Substitutions in a minibinder against the protein annotated as RNA signal recognition particle 4.5S RNA

Target sequence, which may be one domain of the protein: MSYIDGFVIAVPTANKQKFIEHARHFDSLFIELGATRVIEAWGDDVPDGKVTDFSRAVQATAEETVAFSWVEWPDKATRHAGMKKMMEDPRMDPSTPGNPPMPFDGKRMIFGGFEPVVEVTA

Starting minibinder, 73 residues: MSEEEKRRLVITFLRFIKELGYDVPPVDEEGATAEELIAAARSTIKAIRSDPEYDNLDYFVHLVEMYSRVLYN

In silico complex, binder last:
């Protein structure tokens, strides 16, 4: 049974290139540690709502764009082992030379693990 | 878990919290014992949770859970 880690992130629109570079730098480690796919999606047609929407979920300002990202894992056990190894991997240490800084406010990033309950393919 | 392994994990935790944008008081990464670093990390967690801007929906909750075994055993 596959497993998903999901992210919603308010990224300064001016930092789009920095976001892409940061993601490319770190996302390959997910694959190395057992993830099957990593997607970083930049908000294009994100509707506004009165009760809720993607922007409200992360308090995105007019100068920010919502990124919707996820990591696909083959199963929950592989995800747990990969996350544990990632925590211990020195390449993830923010002080490691060459690691780009996070180009968004990390305090507004939301994150969660999800078990797929319906999967339909073409 | 060895003294040095505990020290490394707690230092890395504190660096991640700082990278997320939280205020992390300076620590003596070279001289502090694991016990001293754990105490500093627990104090930092308490301070963040007391912040009126804390909402439990951020990556901070995830990091605390990942490191809970070394921080709270």

The site took in a helical stretch of the target around M83, M87 and M92, loop residues D93 to S95 and M102, and the segment from G106 to the strand residue F111. In the starting design, binder helix 1 presented R8, R15, F16, E19 and L20 along a path from target E88 to K107, and binder Y22, in the following loop, lay against K107. From binder helix 3, Y59 and H62 met target F111, while M66 and Y67 met target M87.

Every structure described here, and every gain, loss or lack of change, was estimated by computation rather than measured. Each round tested a substitution on the baseline, meaning the best design up to that point.

Round 1. D55P underperformed the starting design in silico. Binder D55, in the loop before helix 3, had no consistent contact with the target, and the proline variant could not be placed reliably. Proline may have restricted the loop's shape, but the contacts offered no explanation. The baseline was unchanged.

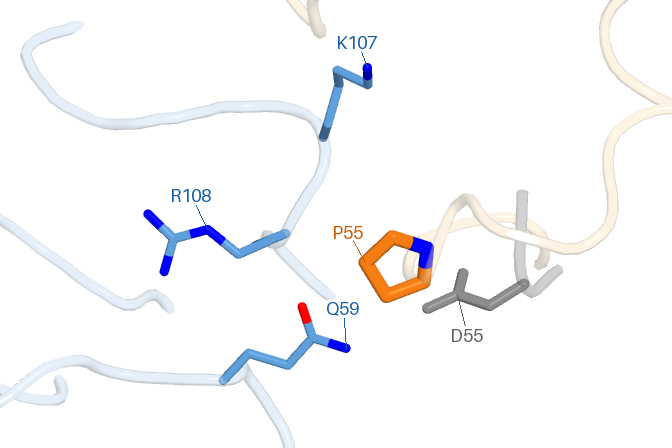
D55P near target Q59, K107 and R108, with the old side chain in gray, the new one in orange and target residues in blue. The close-ups each come from a single predicted structure, whose polar contacts are dashed; only those that persist from model to model count as bonds in the text.

Round 2. D58S was computed to be unfavorable and was not kept. Binder D58, in helix 3, had only grazed target K107, M109 and I110. The modelled arrangement with serine was too uncertain to show what replaced those contacts.

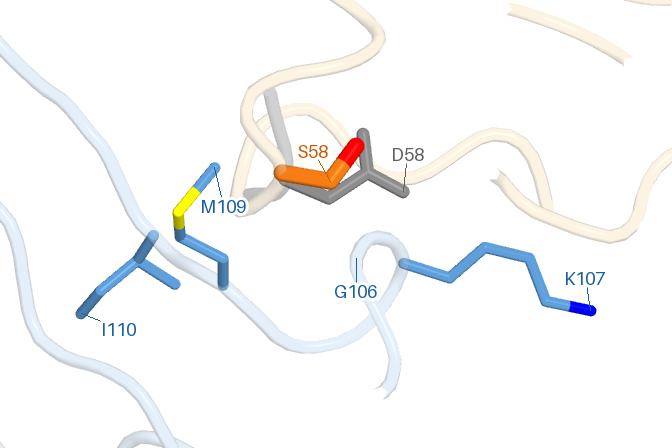
D58S with target G106, K107, M109 and I110.

Round 3. With F16I, predicted binding was much stronger. In binder helix 1, isoleucine rested against target M92 and P94, just as phenylalanine had. Earlier in that helix, binder L9 gained contact with target M87, and binder T12 with target M92. The smaller hydrophobic side chain may have let the helix settle more closely onto the site. F16I entered the baseline.

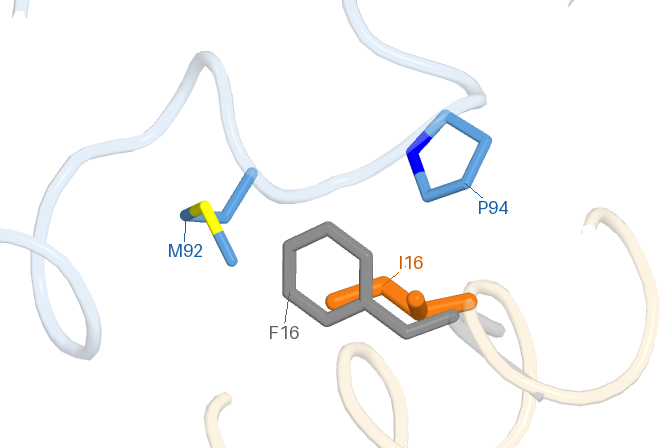
F16I with target M92 and P94.

Round 4. V61D outperformed the baseline in silico. Neither residue at this helix 3 position touched the target consistently. Elsewhere, binder Y54 came to lie against target K107, and binder L9 lost contact with target E88. The benefit was presumably indirect, since no contact at position 61 accounted for it. The baseline became F16I/V61D.

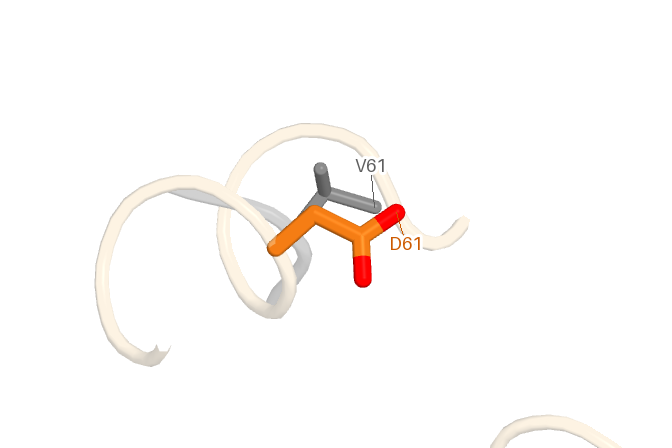
V61D, with no target residue near enough to be drawn.

Round 5. D58S, now on the F16I/V61D background, was computed to be favorable. Here binder D58 lay against target F111; serine preserved that contact and added a hydrogen bond to the F111 backbone. Binder N56 also gained a hydrogen bond to the backbone of target K107. A small hydroxyl group can suit an exposed strand backbone, but the contrast with round 2 suggested that it helped only once the other substitutions had positioned this region. The baseline became F16I/D58S/V61D.

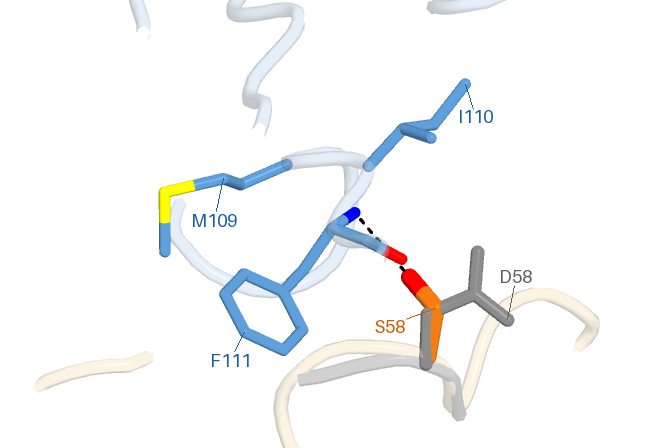
D58S with target M109, I110 and F111.

Round 6. N56I gave weaker predicted binding and was set aside. The binder's loop asparagine had hydrogen-bonded to the backbone of target K107 and M109, whereas isoleucine, whose side chain cannot make such bonds, found no lasting contact. Packing was also lost between binder S58 and target F111, and between binder M66 and target M83, although binder L9 regained target E88. The amide probably helped anchor the loop and adjoining helix.

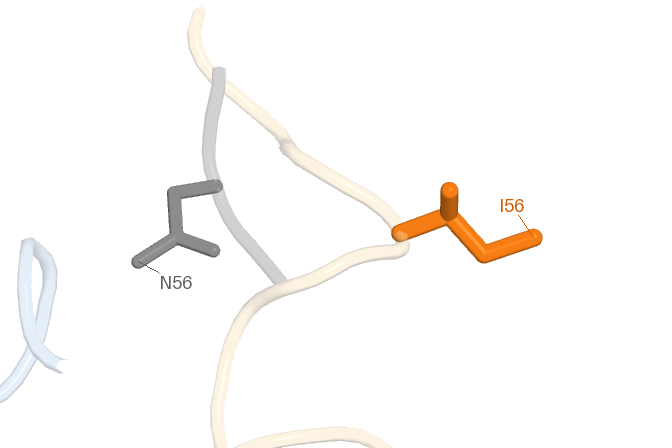
N56I, with the old binder overlaid on the new pose and no target residue near enough to be drawn.

Round 7. L20H underperformed by a wide margin in silico and was dropped. At the end of binder helix 1, leucine had sat against target M102 and G106, with main-chain hydrogen bonds to G106 and K107. Histidine retained the packing but lost the bond to G106, and binder S58 no longer packed against target F111. A polar ring was probably a poor match for the nonpolar surface around the methionine.

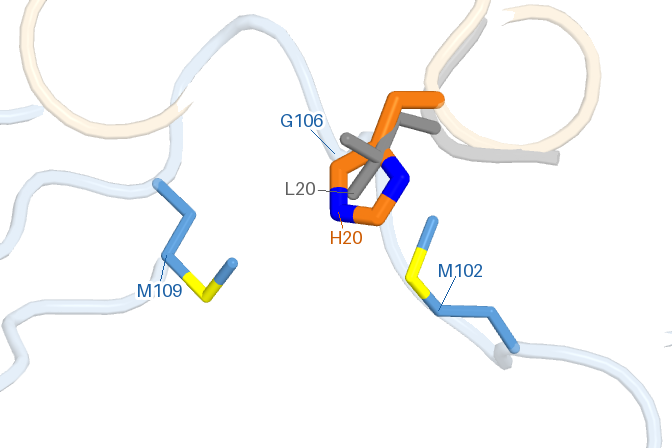
L20H with target M102, G106 and M109.

Round 8. R69E left predicted binding about the same. In helix 3, binder R69 had placed a positive charge near target K84. Glutamate removed that like-charge pairing but made only marginal contact with the lysine, suggesting that charge mattered little at this edge of the interface. The baseline kept R69.

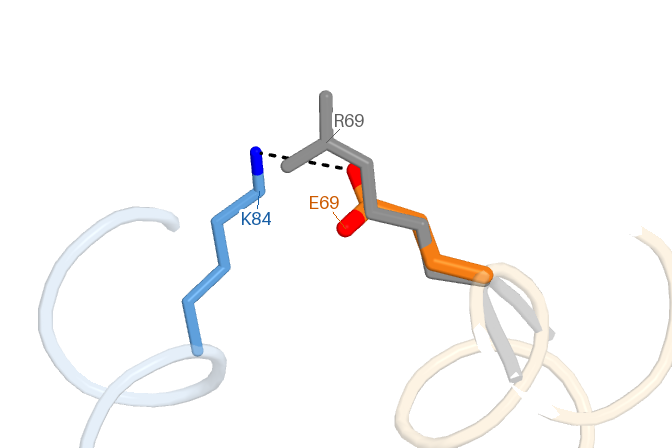
R69E with target K84.

Round 9. Y59N was computed to be strongly unfavorable. The tyrosine in binder helix 3 had fitted against target F7, M109 and F111. Asparagine still touched F111 and formed hydrogen bonds to the backbone of target G106 and M109, but gave up the other packing. Binder N56 and S58 also lost their hydrogen bonds to the target backbone, while binder R15 gained packing against target S95. The new polar bonds apparently could not compensate for losing the aromatic ring and the neighboring bonds. Y59 stayed.

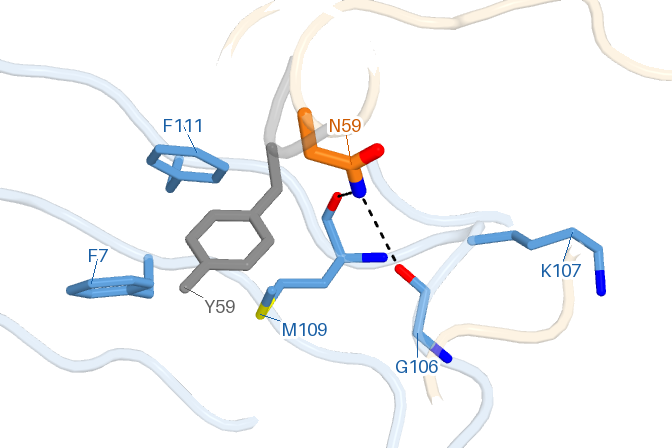
Y59N with target F7, G106, K107, M109 and F111.

Round 10. L63V was neutral in silico and was not carried forward. Binder L63, in helix 3, had only brushed target M92, and the shorter valine had no consistent target contact. Binder M66 picked up contacts with target M86 and M92, without a net benefit.

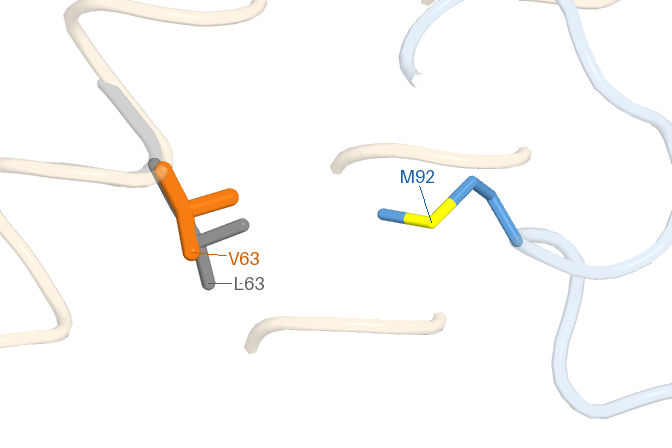
L63V with target M92.

Round 11. For L20F, predicted binding was essentially unchanged. Phenylalanine preserved the packing against target M102 and G106 and the main-chain bonds with G106 and K107, and it also reached target M109. Binder M66 gained contact with target M86. Set beside histidine, this suggested that position 20 had room for a ring provided it was nonpolar. The baseline retained leucine.

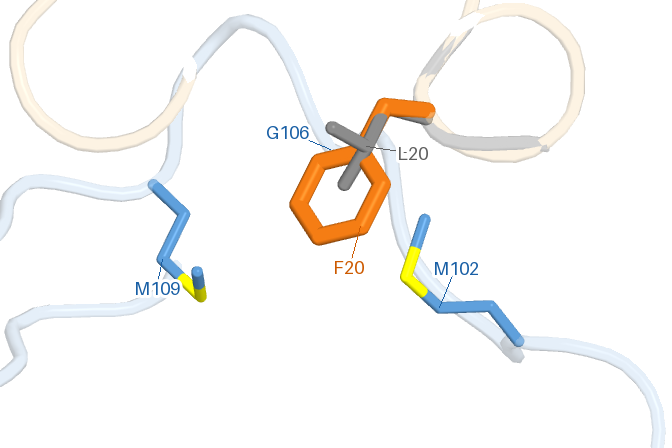
L20F with target M102, G106 and M109.

Round 12. Y67Q performed on a par with the baseline in silico. The helix 3 tyrosine had leaned on target M87 and hydrogen-bonded to its backbone; glutamine kept only the packing. Binder I16 and L63 gained contact with target M87, binder L9 moved from target M87 to E88, and binder T12 lost target M92. These exchanges may have roughly cancelled. Y67 was retained.

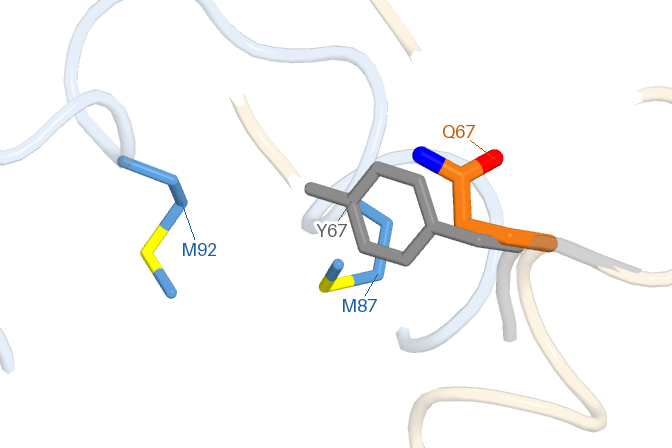
Y67Q with target M87 and M92.

Round 13. L63A was computed to make no appreciable difference. Alanine lost leucine's glancing contact with target M92, and binder M66 again reached target M86. Together with the valine result, this implied that side-chain bulk at binder position 63 contributed little to the interface. The baseline stood.

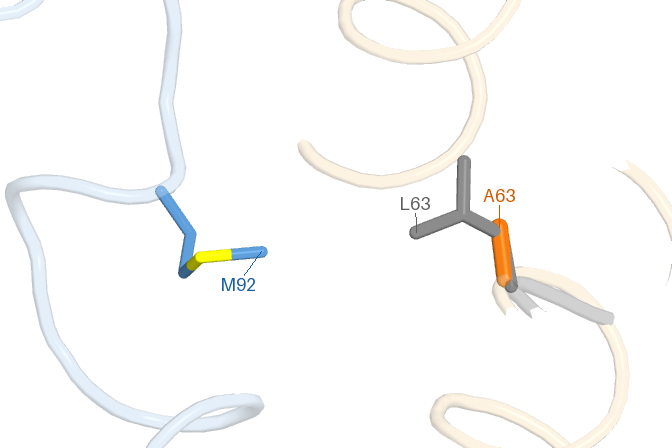
L63A with target M92.

Round 14. G21N neither strengthened nor weakened predicted binding appreciably. In the loop after binder helix 1, glycine had skimmed target K107, whereas asparagine formed a hydrogen bond with target D105. An exposed hydrogen bond competes with water, which might explain why this one brought no advantage. The substitution was not adopted.

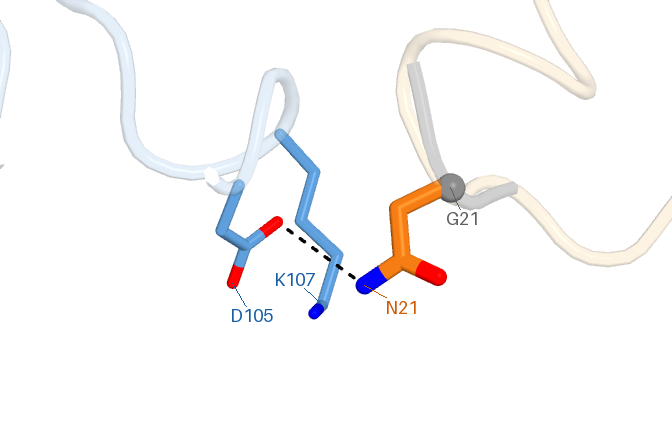
G21N with target D105 and K107.

Round 15. I16W made predicted binding much weaker. Tryptophan kept contact with target M92 and P94, reached target F26 and hydrogen-bonded to the M92 backbone, while binder R15 added packing against target S95. However, binder T12 lost target M92, binder S58 lost its packing against target F111, and binder Y67 lost its bond to target M87. With phenylalanine also far behind isoleucine, a large ring here seemed to disturb the fit of the surrounding interface. I16 stayed.

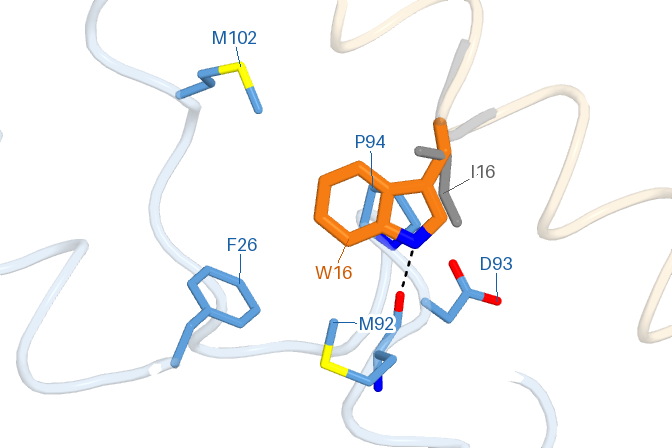
I16W with target F26, M92, D93, P94 and M102.

Round 16. T12R underperformed in silico and was not kept. Like threonine, arginine at this helix 1 position lay against target M92 and D93, and it added hydrogen bonds to the backbone of target M87, E88 and D89. Binder R15 gained packing against target S95, but binder R8 lost its own bond to target E88. The long arginine may have competed with R8 while crowding another positive charge onto the helix face.

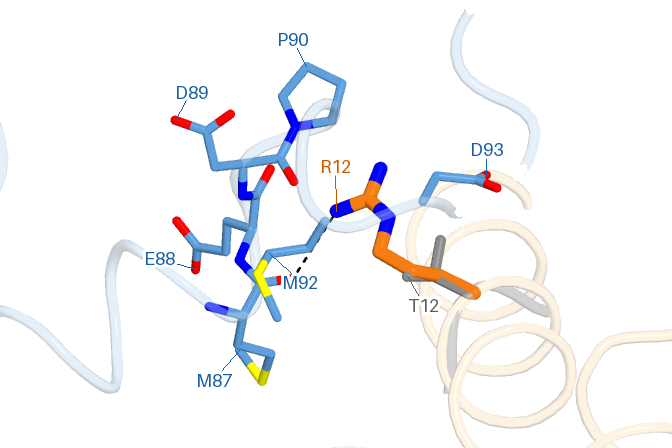
T12R with target M87, E88, D89, P90, M92 and D93.

Round 17. D55I was computed to be neutral. The binder's loop aspartate had scarcely reached target Q59, whereas isoleucine packed against it. Next door, binder N56 exchanged its bond to the backbone of target K107 for one to R108. The position thus tolerated a hydrophobic residue without profiting from it, and D55 remained.

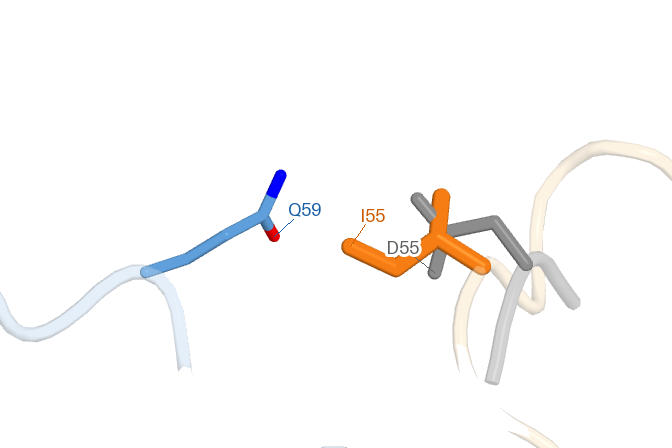
D55I with target Q59.

Round 18. Predicted binding was weaker with R15W. Arginine in binder helix 1 had stretched along target D93 and P94, forming a salt bridge with D93 and a hydrogen bond with target S95. Tryptophan kept only the contact with P94. Losing the charged and polar interactions with this loop was the likely cost, and R15 was retained.

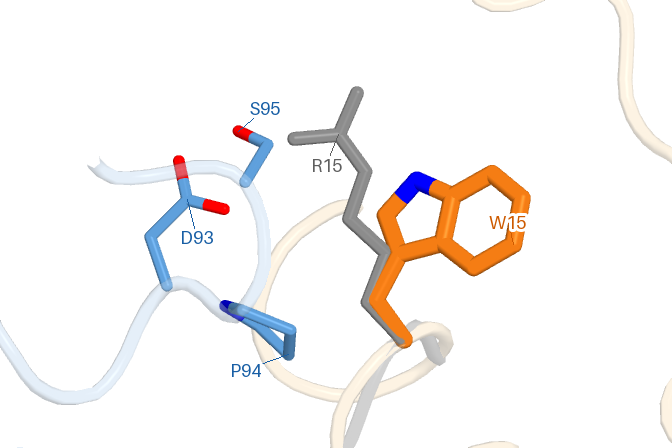
R15W with target D93, P94 and S95.

Round 19. L20Q was computed to be highly unfavorable and was discarded. Glutamine still touched target M102 and G106, but the main-chain hydrogen bonds with G106 and K107 disappeared, as did the packing of binder S58 against target F111. This echoed histidine and contrasted with phenylalanine, suggesting that a hydrophobic side chain held the end of helix 1 where its backbone could pair with the target's.

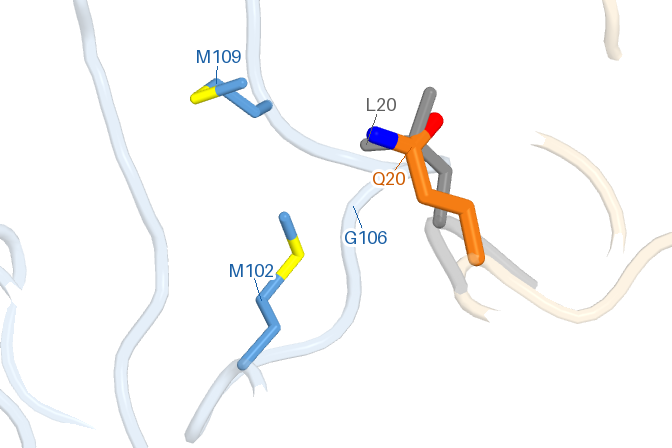
L20Q with target M102, G106 and M109.

The best design overall was the baseline set in round 5, F16I/D58S/V61D. It far outperformed the starting design in silico, and its interface was predicted with confidence.

Final sequence: MSEEEKRRLVITFLRIIKELGYDVPPVDEEGATAEELIAAARSTIKAIRSDPEYDNLSYFDHLVEMYSRVLYN

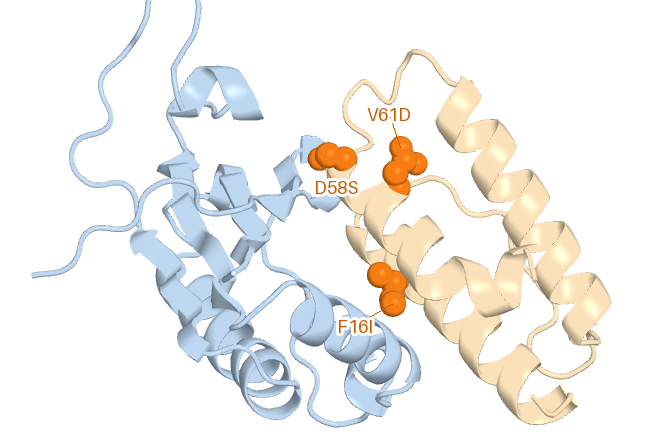
The whole final complex, with the target in pale blue, the binder in pale orange and side chains that differ from the start as orange spheres.

For this target, the predictions favored well-fitted hydrophobic side chains bordered by hydrogen bonds to the target backbone. On binder helix 1, they favored compact isoleucine at position 16 against target M92 and P94, and leucine or phenylalanine at position 20 against target M102 and G106. Arginine was preferred at binder position 15, facing target D93 and S95, and threonine at position 12.

Along target K107 to F111, the predictions favored aromatic tyrosine at binder position 59, supported by small polar residues that bonded to the target backbone: asparagine at 56 and serine at 58. The serine helped only with F16I/V61D already present, and aspartate at 61 helped without a steady contact of its own. Binder positions 21, 63, 67 and 69 tolerated the substitutions tried, as position 55 did isoleucine.

The predictions argued against large aromatics at binder positions 15 and 16, polar side chains at 20, arginine at 12, and removal of the amide at 56 or the ring at 59. Proline at 55 was also disfavored on the starting background. Added hydrogen bonds were no guarantee of stronger predicted binding, particularly when neighboring residues lost their own contacts in exchange.